# Fitting a nanobody to the ribonuclease VapC

The site on the bacterial ribonuclease VapC poses a mixed chemical problem. Hydrophobic helix surfaces lie beside a cluster of acids and several basic side chains, so a binder must cover the greasy parts without stranding a charge. All structures and outcomes here came from computer prediction, and none was measured at the bench.

Target sequence: MSAPPRRLLDSYAILVLLADEEGAARVADLLREAIETDVPLLVNEINVGEVYYIVARHRSLDDAERALDHLESLPVEVVGNTLDDVLDAARVKAKHPLSYADAFAVATAARFDATVVTGDREFEAVETIVDVEWI

Starting nanobody: QVQLQESGGGLVQAGGSLRLSCAASGSFSKIDGMGWYRQAPGKQRELLASIIGPAWTDYADSVKDRFTISRDNAKNTVYLQINSLKPEDTAVYYCNSLVEDYDDNVDDYWGQGTQVTVSS

This is the structural model for those sequences.
């Protein structure tokens, strides 16, 4: 008798969530479930930062601020990192062919016993250590 | 290193259409964004359309009714469908990609460009 596993969004999934109506429909069931159960989707603050600089660099700082405001309006819990949490992510980065930001998503999912939600095929390399929900 | 190769340009009569393609190849962790720019003689390069992540699109006001950006993530290819072409659309069209390597270095890469010429 256990609660269903939490879901953690990587940067790919955050960008899907922030897309226009057509893009956001890919994760609409996740958002609906989070609202209905009052259990927010998880994101690591590092992955929020990655989305921020991608938007800022590819579009503008103003667009990045609007993206952050949009994300804050959704049923999402932003998770911080202690030094121990950073070192957990670093150990993942050291062992697997992942970007550093993706290593935080993996380590955070392991910490919360959560499933990673992503469409980034880089996560195929870590399916032995975390559960992945593909979108 | 990453290489971007544009294709699909050419000569077309006003009112016509073209589909531009840009394929990314090389060694990288992920492509964070892709976009299309153009530069006409004597003008500054202008952003036309962009896609961040797999599906988050945006368009310049001047083209949003006529141009459509799309992405095939499996092929690392971005497309620009350009419809109802006008002589003022004549320009060199450039693909741009924001690419991240496994060491978290993020760099912009540009293709060499493909010429689009619209005759009246």
């Amino acid at each position: 008798m256990s609660a269903p596993p939490r879901r953690l969004l990587d940067s790919y999934a955050i960008l899907v969530l922030l897309a226009d109506e057509e893009g956001a429909a890919r994760v609409a069931d996740l958002l609906r479930e989070a609202i209905e159960t009052d259990v927010p989707l998880l994101v690591n603050e590092i992955n929020v930062g990655e989305v921020y600089y991608i938007v800022a660099r590819h579009r503008s700082l103003d667009d990045a601020e609007r993206a952050l405001d949009h994300l804050e309006s959704l049923p999402v819990e932003v998770v911080g990192n202690t030094l121990d949490d950073v070192l957990d992510a670093a150990r993942v980065k050291a062992k697997h062919p992942l970007s550093y930001a993706d290593a935080f998503a993996v380590a955070t999912a392991a910490r919360f016993d959560a499933t990673v939600v992503t469409g980034d095929r880089e996560f195929e390399a870590v399916e032995t250590i975390v559960d992945v929900e593909w979108i | 290193q990453v290489q971007l190769q544009e294709s699909g340009g050419g000569l077309v009569q006003a009112g016509g259409s073209l589909r531009l393609s840009c394929a990314a190849s090389g060694s990288f962790s992920k492509i964070d964004g892709m976009g299309w720019y153009r530069q006409a003689p004597g003008k500054q390069r202008e952003l036309l359309a962009s896609i961040i992540g797999p599906a988050w699109t945006d368009y310049a006001d001047s083209v949003k009714d006529r141009f459509t950006i799309s992405r095939d993530n499996a092929k690392n290819t971005v497309y620009l469908q350009i419809n109802s072409l006008k002589p003022e659309d004549t320009a060199v069209y450039y693909c741009n990609s924001l690419v991240e390597d496994y060491d978290d270095n993020v760099d912009d890469y540009w293709g060499q460009g493909t010429q689009v010429t619209v005759s009246s």

Residues are numbered sequentially along each chain, without an antibody numbering scheme. Swaps always refer to the nanobody, and VapC residues are marked as the target's. Each step was compared with the parent sequence, the best design up to that point.

## 1. D32L/A55V

With D32L/A55V, predicted affinity increased. In CDR1, D32 had rested on target I54 while lying close to another acid, target E50. Leucine kept the packing and removed that likely repulsion. In CDR2, A55 had only grazed the target, whereas valine packed against target V16 and E22, and nanobody T57 gained a hydrogen bond to that same glutamate. Either swap could have helped, and both entered the parent sequence.

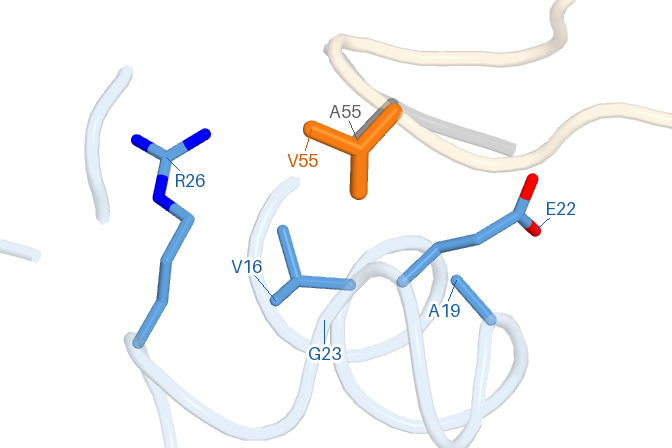
A55V near target V16, A19, E22, G23 and R26, with the old side chain gray, the new one orange and target residues blue. In every panel, a dashed line is a polar contact in that particular model; only those that persist from model to model count as bonds in the text.

## 2. E100L/D104T/V106I

The CDR3 swaps E100L/D104T/V106I underperformed badly in silico. The variant could not be placed reliably, leaving only the old contacts to reason from. E100 had sat near the like charge of target E50, and V106 had packed on target Y53. D104 had formed a salt bridge with target K93 and a hydrogen bond to the backbone of target Y100. Threonine cannot supply that charge, one plausible cost. The parent sequence stayed.

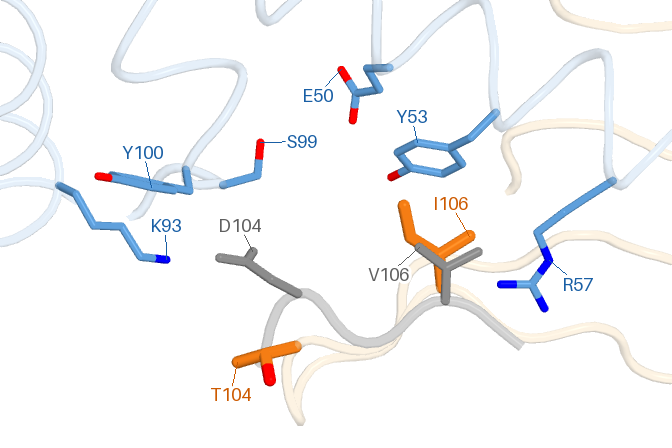
D104T and V106I laid onto the earlier design's pose, near target Y53, R57, K93, S99 and Y100.

## 3. N96E/L98R

N96E/L98R sharply decreased predicted affinity and was discarded. Again no dependable pose emerged. In CDR3, N96 had merely brushed target H58, but L98 had packed against target I54 and R57. Arginine would bring a positive charge to a partly hydrophobic spot beside another arginine, probably a poor match.

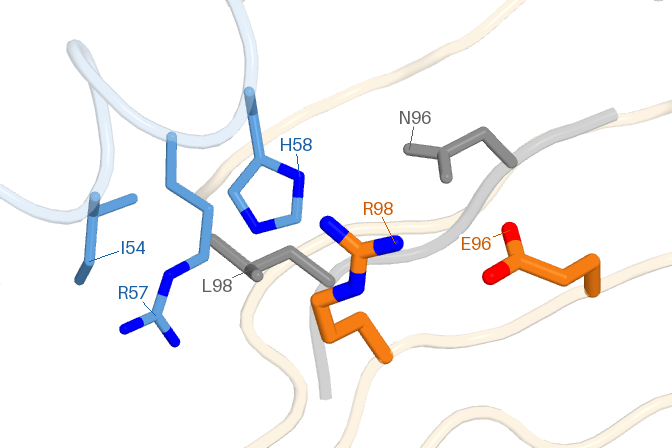
L98R and N96E beside target I54, R57 and H58.

## 4. L32D/G33P/N96V

After L32D/G33P/N96V, predicted affinity fell steeply. The pose shifted, and neither D32 nor V96 held a stable contact. P33 packed on target H58, but nanobody M34 lost its backbone hydrogen bond to that histidine, and nanobody K30 lost salt bridges to target D102 and D120. The starting design had accommodated D32, so the rigid proline may have helped displace CDR1. None of these swaps was kept.

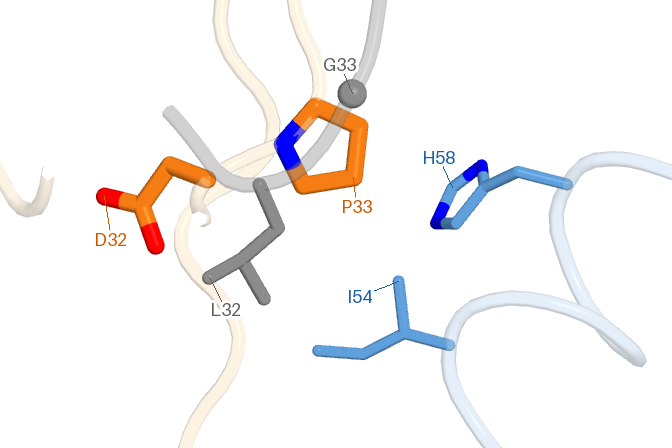
G33P and L32D next to target I54 and H58.

## 5. I52P/V55N/L98I

I52P/V55N/L98I performed far below the parent sequence in silico and was dropped. Its placement was too uncertain to read. I52 in CDR2 had lain among target L15, V55, H58 and R59, and proline would shorten that reach while constraining the backbone. Asparagine would make position 55 polar beside target V16, and isoleucine would move the branch point at 98. Any of these could have spoiled the fit.

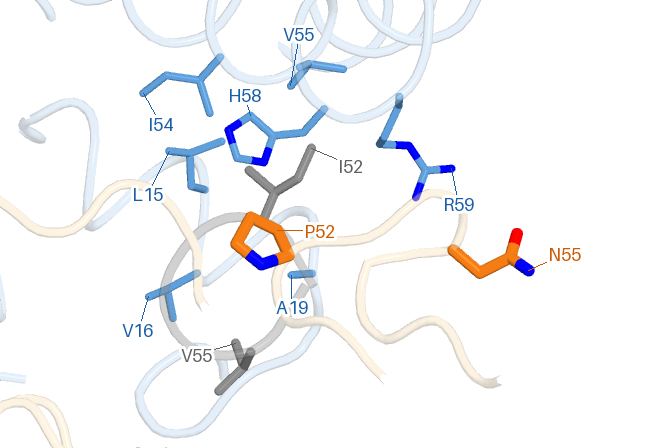
I52P and V55N near target L15, V16, A19, V55, H58 and R59.

## 6. G35S/N96F/D107Y

G35S/N96F/D107Y left predicted affinity essentially unchanged. S35 in CDR1 hydrogen-bonded to target H58 and F96 packed against it, where the old residues had hardly made contact. Y107, like the aspartate before it, only skimmed target R57. The added contacts brought no net benefit, and the parent sequence stood.

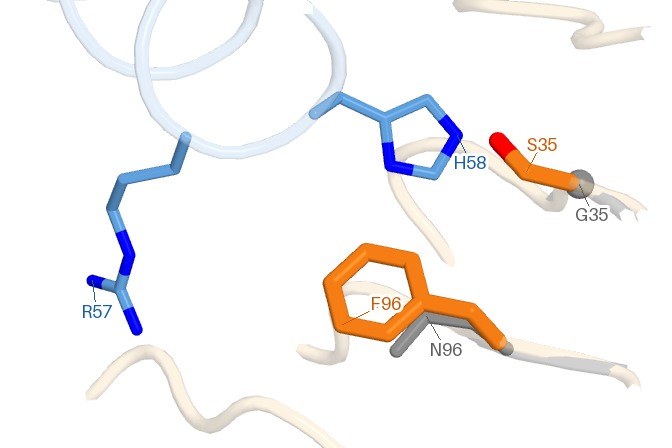
N96F and G35S beside target R57 and H58.

## 7. G35S/W56Y/E100Q

G35S/W56Y/E100Q outperformed the parent sequence in silico and replaced it. Serine again hydrogen-bonded to target H58. In CDR2, the smaller Y56 preserved tryptophan's packing on target L15, L18 and A19 and its backbone hydrogen bond to target R59. Glutamine at 100 made little contact but removed the negative charge near target E50. Since G35S had also appeared in the neutral step 6, relief of that repulsion or a better aromatic fit seemed the likelier explanation.

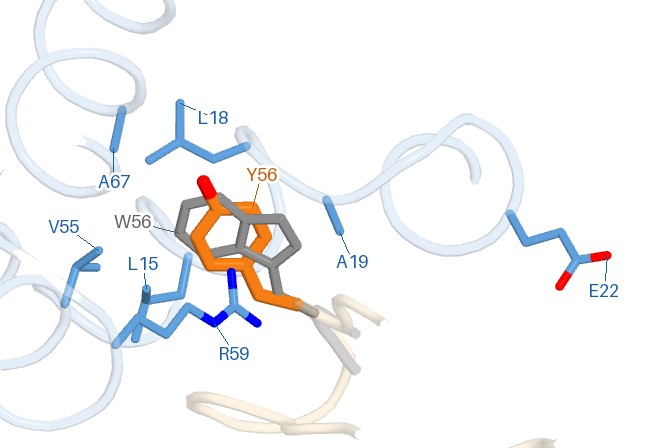
W56Y among target L15, L18, A19, V55 and R59.

## 8. P54G/D58E

The CDR2 pair P54G/D58E lowered predicted affinity and was not retained. P54 had packed on target Y12 and V16, whereas glycine made no lasting contact and probably loosened the loop. Nanobody V55 picked up target Y12 and L15 but left target A19. E58 still rested on target R59 and no longer had its charge close to target D63, making the lost proline the more likely cause.

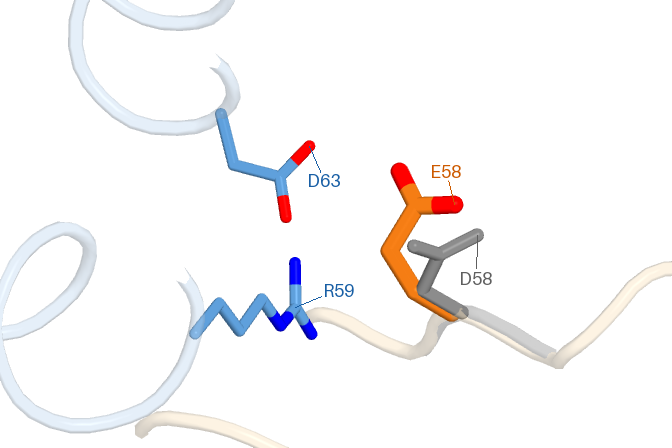
D58E near target R59 and D63.

## 9. G53W/D58L/L98D

For G53W/D58L/L98D, predicted affinity dropped a long way. The prediction settled on no trustworthy arrangement. G53 had sat just within reach of target L15, possibly with too little room for tryptophan. Leucine at 58 removed an acid beside target R59, while aspartate at 98 put a charge where leucine had covered target I54. All three swaps were set aside.

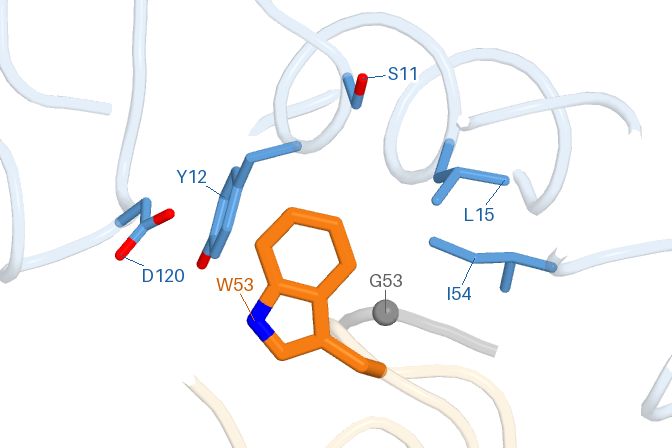
G53W near target S11, Y12, L15, I54 and D120.

## 10. S35E/D108G

S35E/D108G underperformed by a wide margin in silico, so the parent sequence remained. Glutamate kept serine's hydrogen bond to target H58, and position 108 in CDR3 gave up only a faint contact with target R57. Elsewhere, nanobody M34 and V106 lost their backbone hydrogen bonds to target H58 and R57, respectively. Those losses may have outweighed new contacts made by nanobody V55 and Y102.

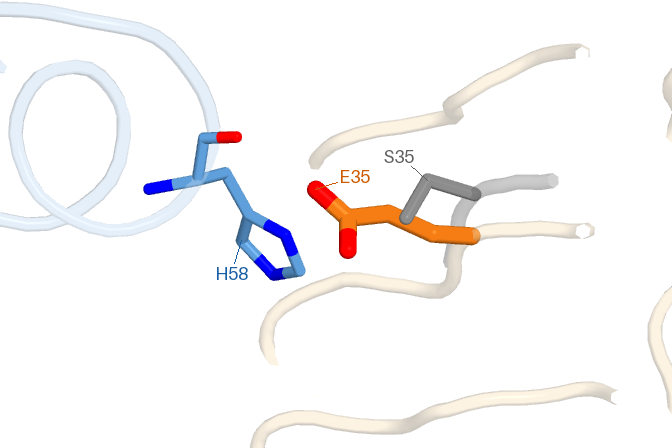
S35E beside target H58.

## 11. K30N/L32A/L98M

K30N/L32A/L98M produced a large decrease in predicted affinity and was rejected. K30 in CDR1 had formed salt bridges with target D102, D120 and E122. Asparagine hydrogen-bonded to target D120 but could not offset the cluster's charge. Neither A32 nor M98 packed on target I54 as the leucines had, and nanobody D104 lost its salt bridge to target K93. Charge pairing and hydrophobic cover thus suffered together.

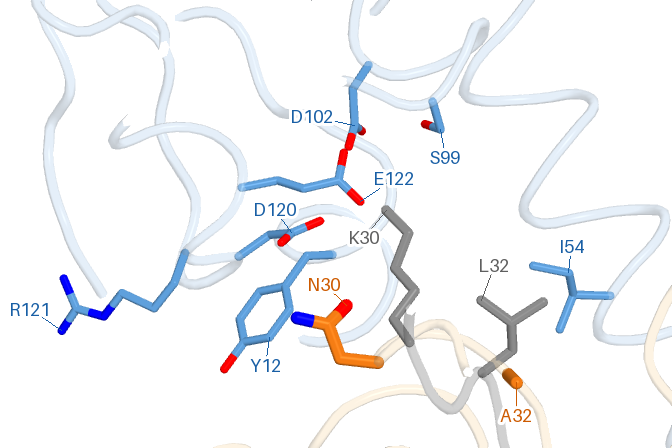
K30N and L32A near target Y12, I54, D102, D120 and E122.

## 12. G33A/M34W/S35G

G33A/M34W/S35G raised predicted affinity, and this CDR1 variant became the parent sequence. Alanine packed on target H58, which glycine had scarcely reached. W34 kept the backbone hydrogen bond to that histidine, but the contacts did not reveal any role for its ring. Returning to G35 gave up the serine hydrogen bond, suggesting that it was dispensable.

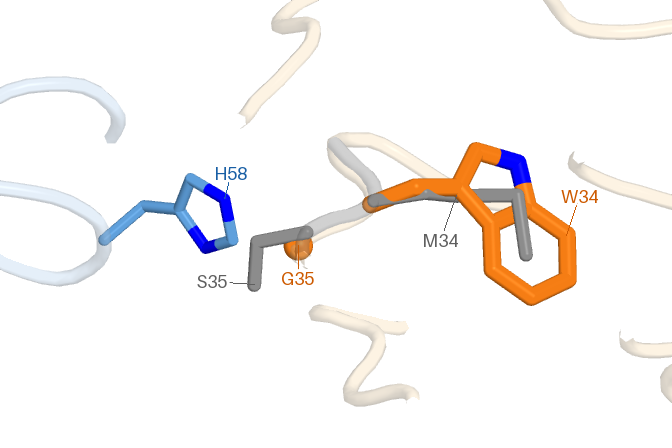
M34W and S35G near target H58.

## 13. I52L/L98V

I52L/L98V fell well short of the parent sequence in silico and was not adopted. L52 gained target I54 but lost target L15, and nanobody V55 and Y56 also shed contacts. The shorter V98 packed on target H58 instead of target I54 and R57. Both swaps preserved hydrophobicity, so side-chain shape appeared to matter.

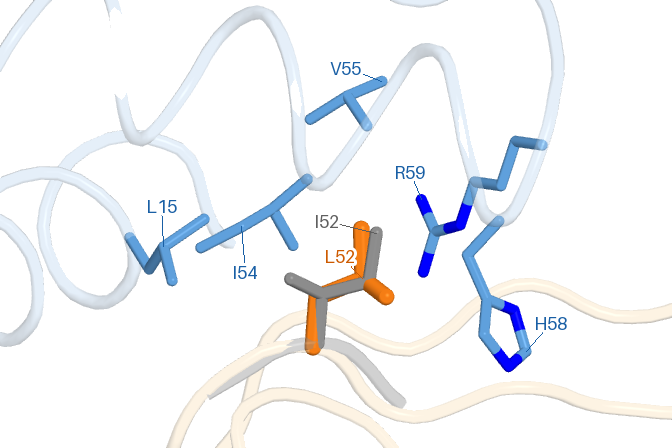
I52L among target L15, I54, V55, H58 and R59.

## 14. V55E/V106L

Predicted affinity decreased with V55E/V106L, and the parent sequence was kept. E55 gained a salt bridge to target R26 and a hydrogen bond to the backbone of target G23, while L106 added packing on target Y53 and R57. However, position 55 left target A19, and nanobody Y56 stopped packing on target R59. Stripping water from the glutamate may have cost more than its new bonds returned.

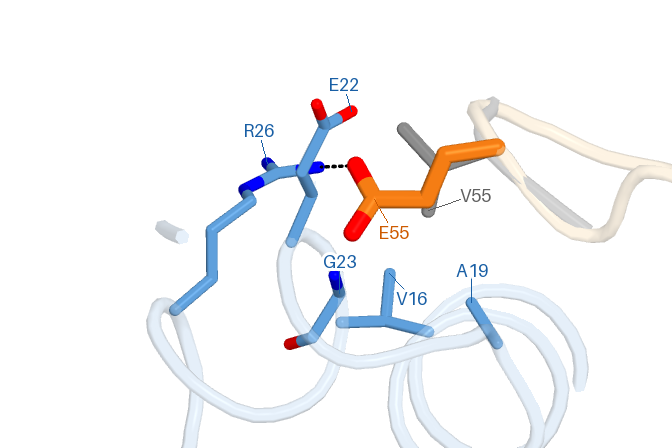
V55E near target V16, A19, E22, G23 and R26.

## 15. L98G/D108Y

L98G/D108Y greatly underperformed in silico and was left behind. Glycine gave up leucine's packing on target I54 and R57. Tyrosine settled against target R57 and H58, where aspartate had made little contact, but apparently could not compensate.

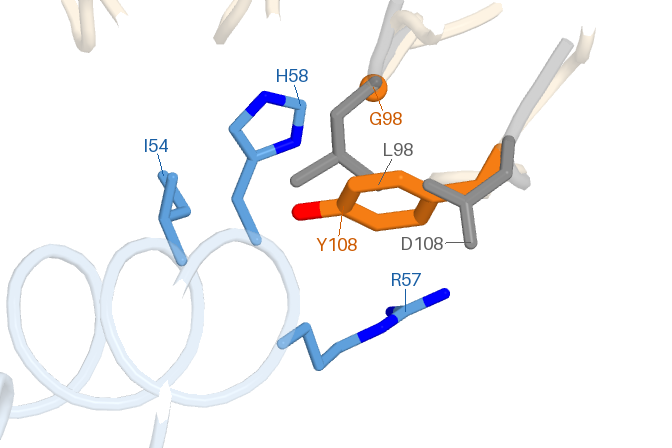
D108Y and L98G near target I54, R57 and H58.

## What the target wants from a binder

The best design came from step 12 and carried D32L/G33A/M34W/A55V/W56Y/E100Q. It had a confidently modelled interface and far outperformed the starting nanobody in silico.

Final nanobody: QVQLQESGGGLVQAGGSLRLSCAASGSFSKILAWGWYRQAPGKQRELLASIIGPVYTDYADSVKDRFTISRDNAKNTVYLQINSLKPEDTAVYYCNSLVQDYDDNVDDYWGQGTQVTVSS

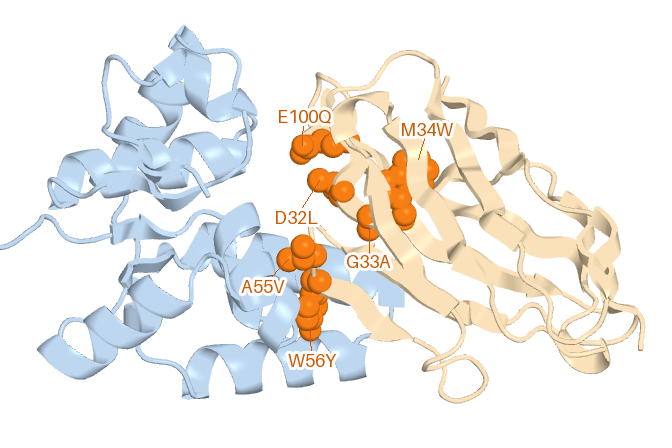
The whole final complex, with the target pale blue, the nanobody pale orange and side chains that differ from the start as orange spheres.

Because swaps always came in groups, individual preferences remain inferences. The predictions favor closely fitted hydrophobic side chains: I52, P54, V55 and an aromatic residue at 56 over the target patch around Y12, L15, V16 and A19, with L32 and L98 covering target I54. Every variant that replaced L98 did far worse in silico.

They also favor charges with clear partners: K30 facing the target's acidic D102, D120 and E122, and D104 facing target K93. Near target E50, neutral residues at 32 and 100 appear preferable. A small alanine at 33 suits target H58, and the backbones of nanobody residues 34, 56 and 106 should stay hydrogen-bonded to target H58, R59 and R57, respectively.

The predictions discourage reshaping I52 or L98, placing polar side chains at 55, introducing proline at 33 or 52, and adding bulk at 53. Extra peripheral contacts did not make up for disturbing this core.